Fitting a nanobody to a DUF4828 domain-containing protein

The chemical problem at this site is a surface where oily and polar groups sit side by side. An isoleucine lies among threonines, with acidic side chains nearby, so a binder has to cover the hydrocarbon while offering hydrogen bonds to any polar group it takes away from water. The target is a DUF4828 domain-containing protein from Lactobacillus selangorensis, and the binder is a nanobody of 122 residues. All the structures and binding effects described here are computed, and nothing has been measured.

Target sequence: MGTIFGRHTAKAKRPAQDELAQAYVGIWHFVDGPTNKKHSLQILSNLSIKLDGQVLDGQIIGVTITTLTFLDHYGYQLKINADETGPYEIYDEAEDRSYQILKPPAPKTEPDDSKAAPQ

Starting nanobody: QVQLVETGGGLVQAGGSLRLSCAASGNTSSIKVMGWYRQAPGKQRELVAAIFKSGRTLYADSVQGRFTISRDNAKNAVYLQMNSLTPEDTAVYFCNAETQSKGNPGSPNEYWGQGTQVTVSS

Here is the predicted structure of the unmutated complex.
Amino acid sequence: MGTIFGRHTAKAKRPAQDELAQAYVGIWHFVDGPTNKKHSLQILSNLSIKLDGQVLDGQIIGVTITTLTFLDHYGYQLKINADETGPYEIYDEAEDRSYQILKPPAPKTEPDDSKAAPQ
Amino acid sequence: QVQLVETGGGLVQAGGSLRLSCAASGNTSSIKVMGWYRQAPGKQRELVAAIFKSGRTLYADSVQGRFTISRDNAKNAVYLQMNSLTPEDTAVYFCNAETQSKGNPGSPNEYWGQGTQVTVSS
């Protein structure tokens, strides 16, 4: 129920692609090859996007199993490409450049605690 | 270009089963994932199931264990076996394919069938 004291400020509906977009939620690291600088693109559960901690001005305009498309305030697209293992590439239309998402270090493969034959 | 044609929709009683088929034609070698979406009146289109070229599958939570997606690579077709149907499964079902984008990622790389109606009566 919205407020009864004037203007309604709550946004009750989500973008149509909300559920598909949850697969893209996370922090995605990449390197700008020419400068060799490391960057992070964070996609939050509320679907805002941060680049190096700064919220990008724009909106997600398309989400599929393999692609999330963000349209910035200037009309350029940022596209995150994914495969069955998750996001792997960021395309920046404004610079016409693609960046490979760095794989996080593999989780340490720990023995399962269920192998607890005591010594 | 890829063209997708769905068949197999119809009317079925609750608890029953139905099998949808989607045949792909055109540049099918570029397809990396195919799947099914559905849209009930007044609701947003939602993913039902998908299958990657590798054979890995995805299912919406609401259909997990009741629906099975499968692929016949020789026929460039995918199938959705729908069991234990309920009235909440009533929707238009759409076949979808995503292709590898070459060059400009802004180029169209997603294709849809015309949709087939599935109606589950009590």

Numbering runs sequentially along each chain and follows no antibody scheme. In the starting model, the binder's V33 in CDR1, L47 in the framework and F52 in CDR2 gather around target I65. F52 also covers target D83 and E84, and L47 reaches target L20. Binder S54 and R56 hydrogen-bond to target E84, while E98 in CDR3 hydrogen-bonds to the target's T64 to T66 segment. Framework E46 sits close to target E19, which carries the same charge. Each round is built on the best design so far, the working design, and compared with it.

The first round makes E98Q in CDR3, and interaction with the target is predicted to be strongly disfavored. The glutamate lies against target T64, I65 and T66, hydrogen-bonding to the threonine side chains and to the backbone of I65 and T66. With glutamine, the binder has no reliable placement. The shape is nearly unchanged, but the charge is gone and an accepting oxygen has become a donating amide group. That suggests this cluster of hydroxyls and backbone groups needs a carboxylate.

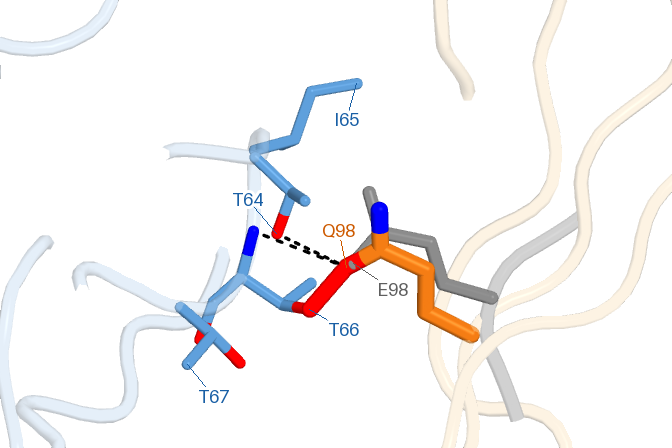
E98Q beside target T64, I65, T66 and T67, with the old side chain in gray, the new one in orange and the target's residues in blue. Each close-up shows one of several predicted models, with close polar atoms joined by dashes; the discussion ignores those that don't recur across predictions.

G106V, further along CDR3, is expected to keep about the affinity of the working design. The glycine only grazes target K79, and valine brushes K79 and Q77 just as lightly. There seems to be room for a branched side chain but little for it to bury, and it is not kept.

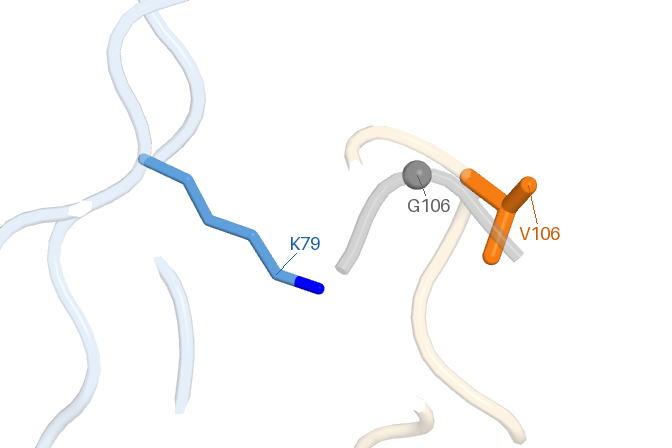
G106V with target K79.

Taken together, A50Y/L58F in CDR2 appear to favor binding in the model. Both original side chains make only slight contact with target I65. Now Y50 rests against I65, and F58 meets target E19. The whole pose shifts, bringing the framework onto the target around its early helix: binder Y37 contacts A16, Q44 contacts P15, and the backbone of R45 hydrogen-bonds to that of A16. Binder L47 leaves I65, and E46 is no longer close to target E19. Better cover of the isoleucine, broader framework contact and relief of charge repulsion could all contribute, and neither substitution can be credited alone. The pair is carried into the working design.

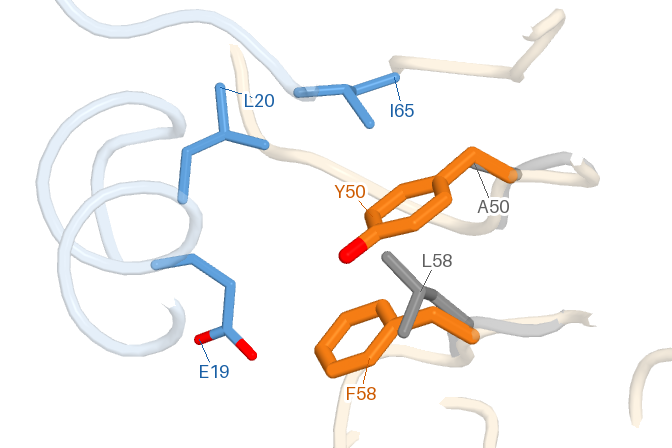
A50Y/L58F with target E19, L20 and I65, the old binder laid onto the new pose.

Under F52T/Q100W, which alters CDR2 and CDR3, interaction is predicted to be much less favorable. Binder F52 spans target I65, D83 and E84, whereas Q100 has no lasting contact. The variant yields no dependable complex. Threonine probably cannot replace the broad face of the ring, but the bulky tryptophan may also interfere, and this round cannot separate the two.

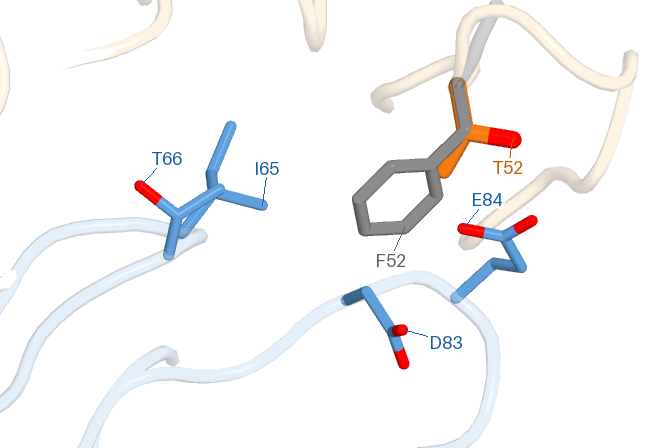
F52T with target I65, T66, D83 and E84, the variant laid onto the earlier design's pose.

The CDR3 variant E98D/E110P is expected to lose much of its affinity. Before the change, E98 holds the target's T64 to T66 segment and E110 leans on T64. Afterwards the model cannot place the binder with any certainty. Aspartate keeps the charge but is a methylene shorter, so it may fail to reach the same partners. Proline restricts the backbone and could distort the loop, so reach is only one possible explanation.

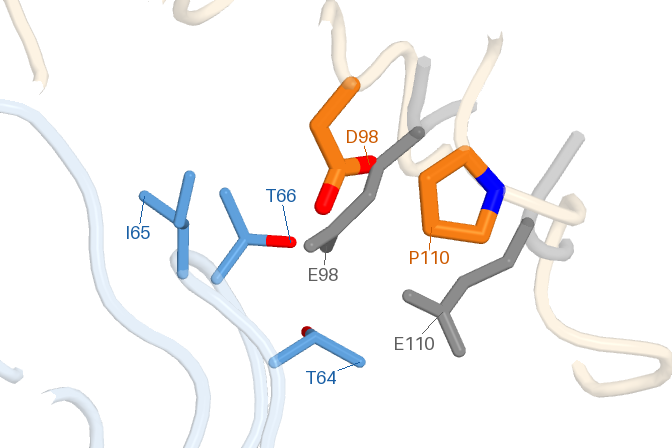
E98D/E110P with target T64, I65 and T66.

At the same positions, E98Y/E110T appears to disfavor binding heavily in the prediction. The hydrogen bonds of E98 and the contact of E110 with target T64 again give way to an unresolved pose. A large neutral ring with a single hydroxyl is a poor mimic of a carboxylate. Losing E98 could account for the result, as it does in the first round, which leaves the effect of E110T unknown.

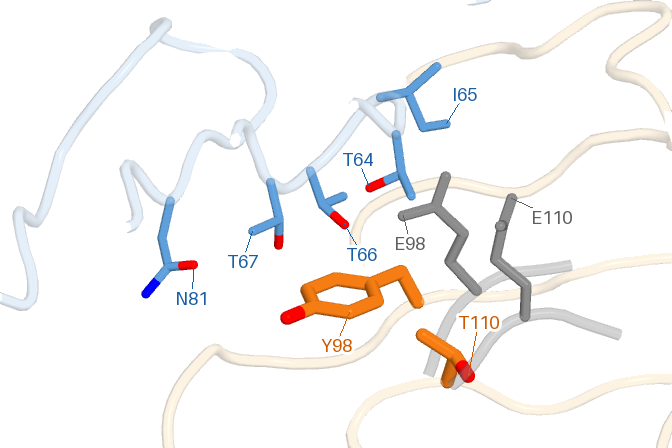
E98Y/E110T with target T64, I65, T66, T67 and N81.

With Q100R in CDR3, interaction with the target is predicted to be favored. Where the glutamine has no steady partner, arginine hydrogen-bonds to the backbone of target T66 and to T67 and N81, and lies along N81. Its length and its donor-rich guanidinium seem well suited to these neutral oxygen atoms, and no salt bridge is involved. Binder Y37 also gains contact with target L20. The loop gives up a backbone hydrogen bond from G106 to target K79 and the packing of P108 against target T67, apparently an affordable exchange. Q100R joins the working design.

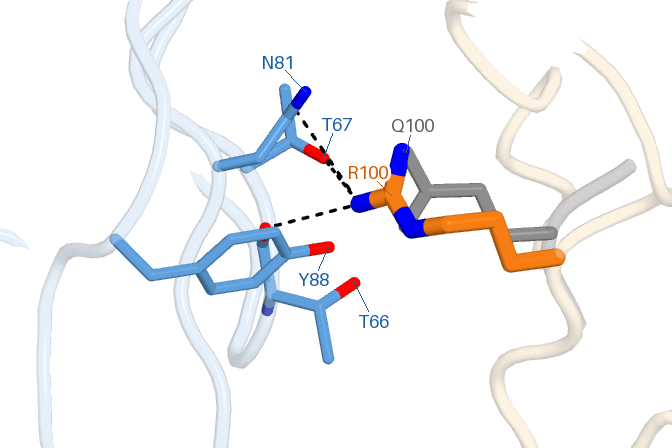
Q100R with target T66, T67, N81 and Y88.

The R56K/P108H variant, changed in CDR2 and CDR3, is expected to bind about as well as the working design. Lysine keeps the arginine's contact with target E84 and adds a hydrogen bond to its backbone. Histidine replaces a proline that skims target T67, settling against T64 and T67 and hydrogen-bonding to T64. Binder V33 also reaches target T66, and P105 picks up target N81 and S98. The added contacts bring no clear predicted benefit, and the pair is set aside.

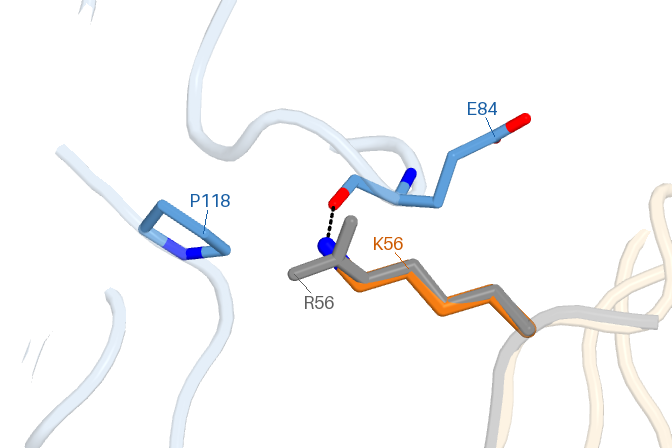
R56K with target E84 and P118, the old binder laid onto the new pose.

Taken on its own, E98N appears to disfavor modelled binding severely. The glutamate's network with target T64, I65 and T66 is replaced by no credible arrangement at all. Asparagine is both shorter and neutral. Together with E98Q, this shows that polarity alone does not suffice in these models, even with R100 now bonded to the same stretch of target.

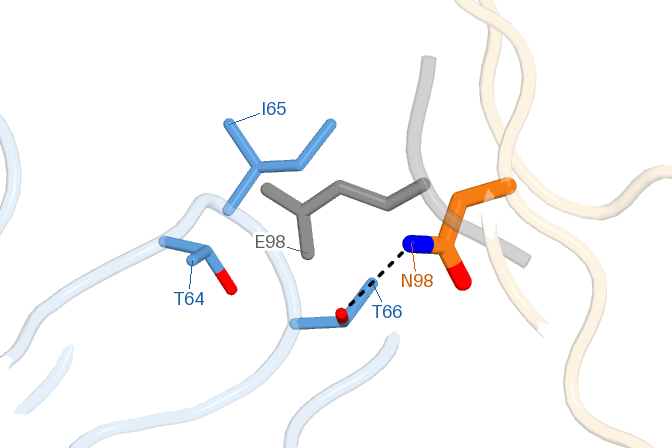
E98N with target T64, I65 and T66.

Under P108H alone, interaction is predicted to be essentially unaffected. The histidine again turns a glancing contact with target T67 into packing against T64 and T67, with a hydrogen bond to T64. The backbones of binder P105 and G106 gain hydrogen bonds to target N81 and K79 respectively, while Y37 loses target L20. Exposed hydrogen bonds often do little more than replace those made to water, which may be why these add nothing. Proline stays.

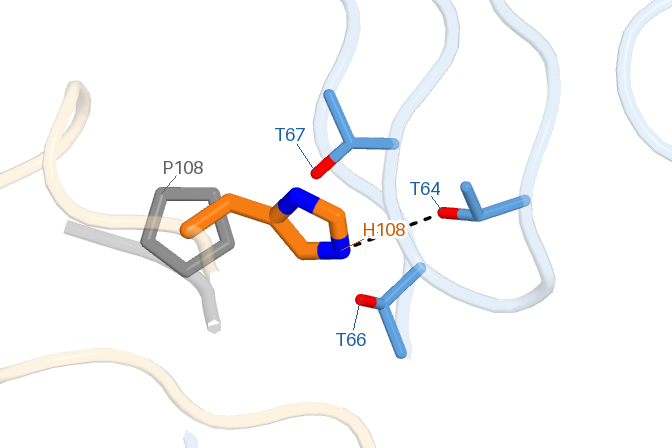
P108H with target T64, T66 and T67.

The CDR3 variant K102R/G106S is expected to lose affinity. Neither lysine nor arginine at 102 engages the target consistently, and the serine only just reaches target N81, where glycine has no steady contact. Elsewhere, binder E98 stops packing against target T66. The cost may therefore be indirect, passed along the loop.

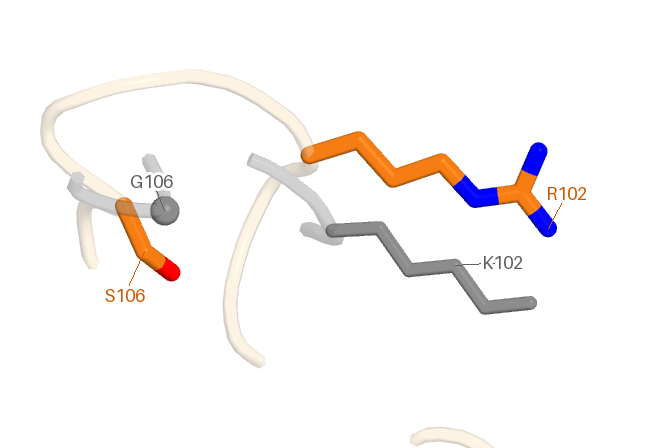
K102R/G106S, with no target residue near enough to be drawn.

By itself, G106S also appears to disfavor binding in the model, so the serine is enough to explain the previous result. It again brushes target N81. Binder P108 gains packing against target T67, but E98 loses its packing against T66, R100 against N81 and Y37 against L20. The serine seems to loosen useful contacts nearby. Valine was tolerated here in the starting design, so the effect probably depends on the side chain and its surroundings and does not show a strict need for glycine.

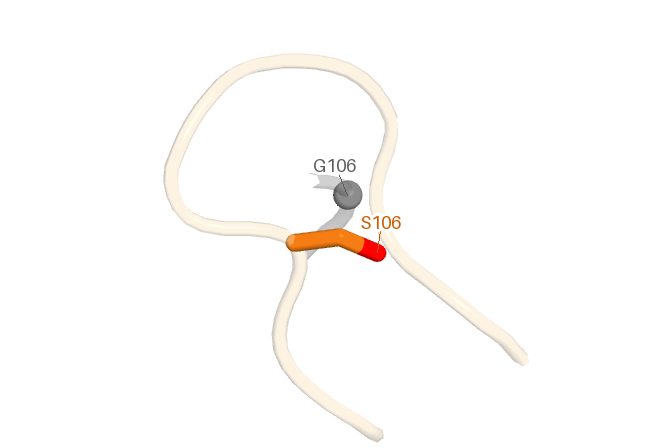
G106S, with no target residue near enough to be drawn.

Under S54Y in CDR2, predicted interaction is more or less unchanged. In the working design the serine has only a faint contact with target E84. Tyrosine lies against that residue and hydrogen-bonds to it through its own backbone. Covering more of a charged loop residue apparently earns little, and the substitution is not adopted.

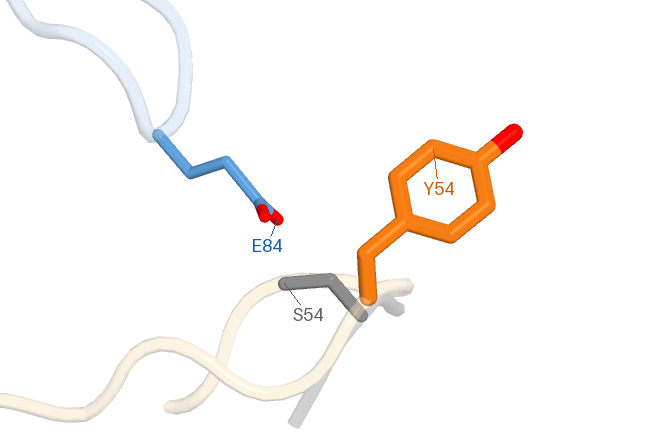
S54Y with target E84.

The F52M variant is expected to lose a great deal of affinity. Phenylalanine bridges target I65, D83 and E84, and with methionine the binder finds no convincing position. Methionine is hydrophobic and of similar size, but it is flexible and has no flat face. The likely requirement is the rigid ring, which would also fit the earlier result with F52T/Q100W.

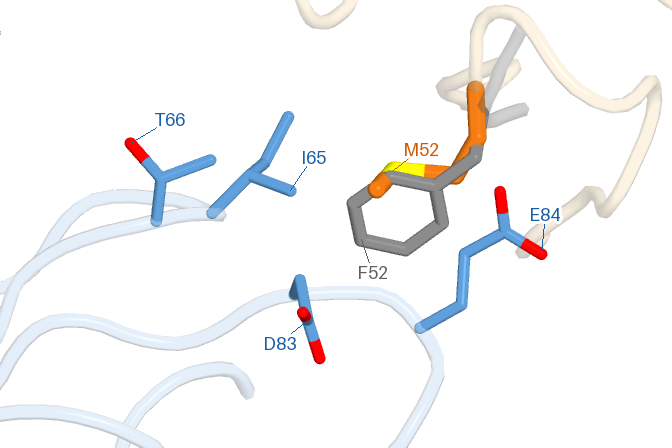
F52M with target I65, T66, D83 and E84.

In combination, G106S/P108H appears neutral for predicted binding. Position 106 goes from having no steady partner to resting on target Y91, and H108 makes its familiar contacts with target T64 and T67. Binder P105 gains a backbone hydrogen bond to target N81 and contact with S98. The histidine seems to offset the serine's penalty, perhaps by seating the loop differently, but the working design remains as it is.

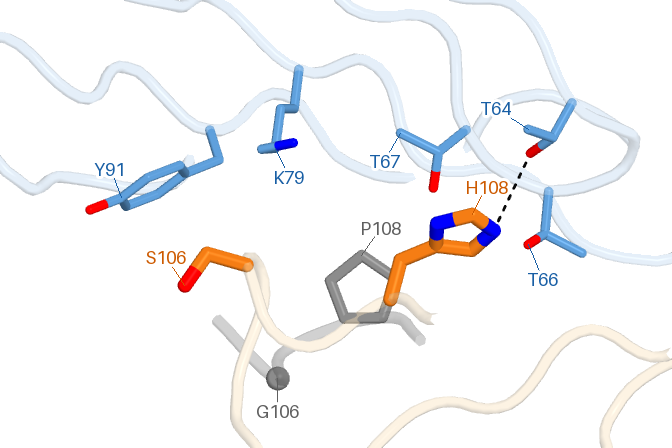
G106S/P108H with target T64, T66, T67, K79 and Y91.

Under R56G/F58A in CDR2, interaction is predicted to be disfavored. Glycine trades the arginine's packing against target E84 for a backbone hydrogen bond, and alanine loses the by now marginal contact of F58 with target E19. Binder S107 gains a hydrogen bond to target K79 and P108 settles against target T67, without making up the difference. Lost side-chain cover or a more flexible CDR2 could be responsible, and the cost cannot be assigned to either position.

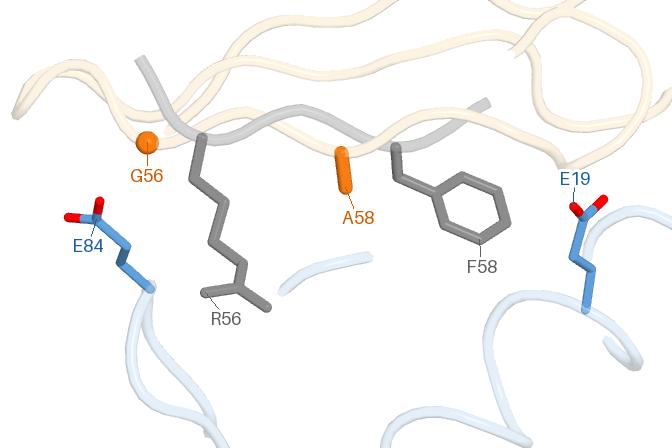
R56G/F58A with target E19 and E84.

The K102R/P108H variant is expected to lose affinity sharply. Beforehand, K102 has no steady contact and P108 only skims target T67, yet the variant has no trustworthy pose. P108H alone was neutral, and K102R added no evident penalty alongside G106S. The contacts do not explain this result.

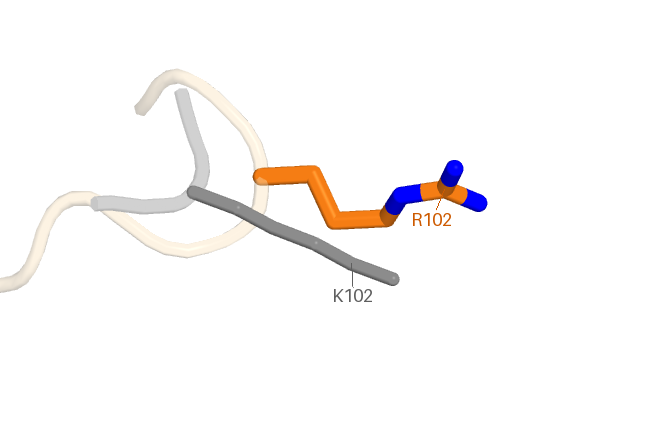
K102R in the variant laid onto the earlier design's pose, with no target residue near enough to be drawn.

The best design overall carries A50Y/L58F/Q100R. It is predicted to bind far better than the starting nanobody, and its interface is modelled with confidence.

Final nanobody: QVQLVETGGGLVQAGGSLRLSCAASGNTSSIKVMGWYRQAPGKQRELVAYIFKSGRTFYADSVQGRFTISRDNAKNAVYLQMNSLTPEDTAVYFCNAETRSKGNPGSPNEYWGQGTQVTVSS

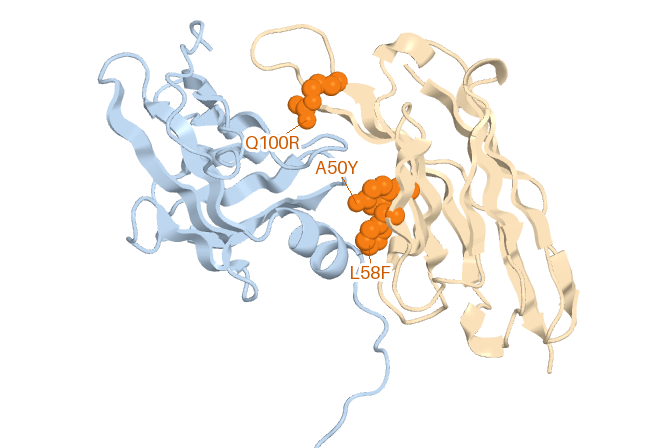
The final complex, with the target in pale blue, the binder in pale orange and the side chains that differ from the start as orange spheres.

The predictions favor a binder that surrounds target I65 with hydrophobic side chains and satisfies the polar groups on either side of it. Binder V33, Y50 and F52 provide the cover, with the phenylalanine ring at 52 extending over target D83 and E84. Glutamate at 98 serves the hydroxyls and backbone of target T64 to T66, and arginine at 100 continues the network to T67 and N81. Around this core, binder Y37, Q44, R45, E46 and L47 meet the target between K13 and L20, E110 leans on target T64, and a long basic side chain at 56 suits target E84.

The models argue most strongly against replacing E98, even with a close relative, or giving up the ring at 52. They also discourage stripping back 56 and 58 together, introducing serine at 106 alone, and pairing R102 with H108. Extra peripheral contacts from 54 or 108 are tolerated but bring no predicted gain in affinity.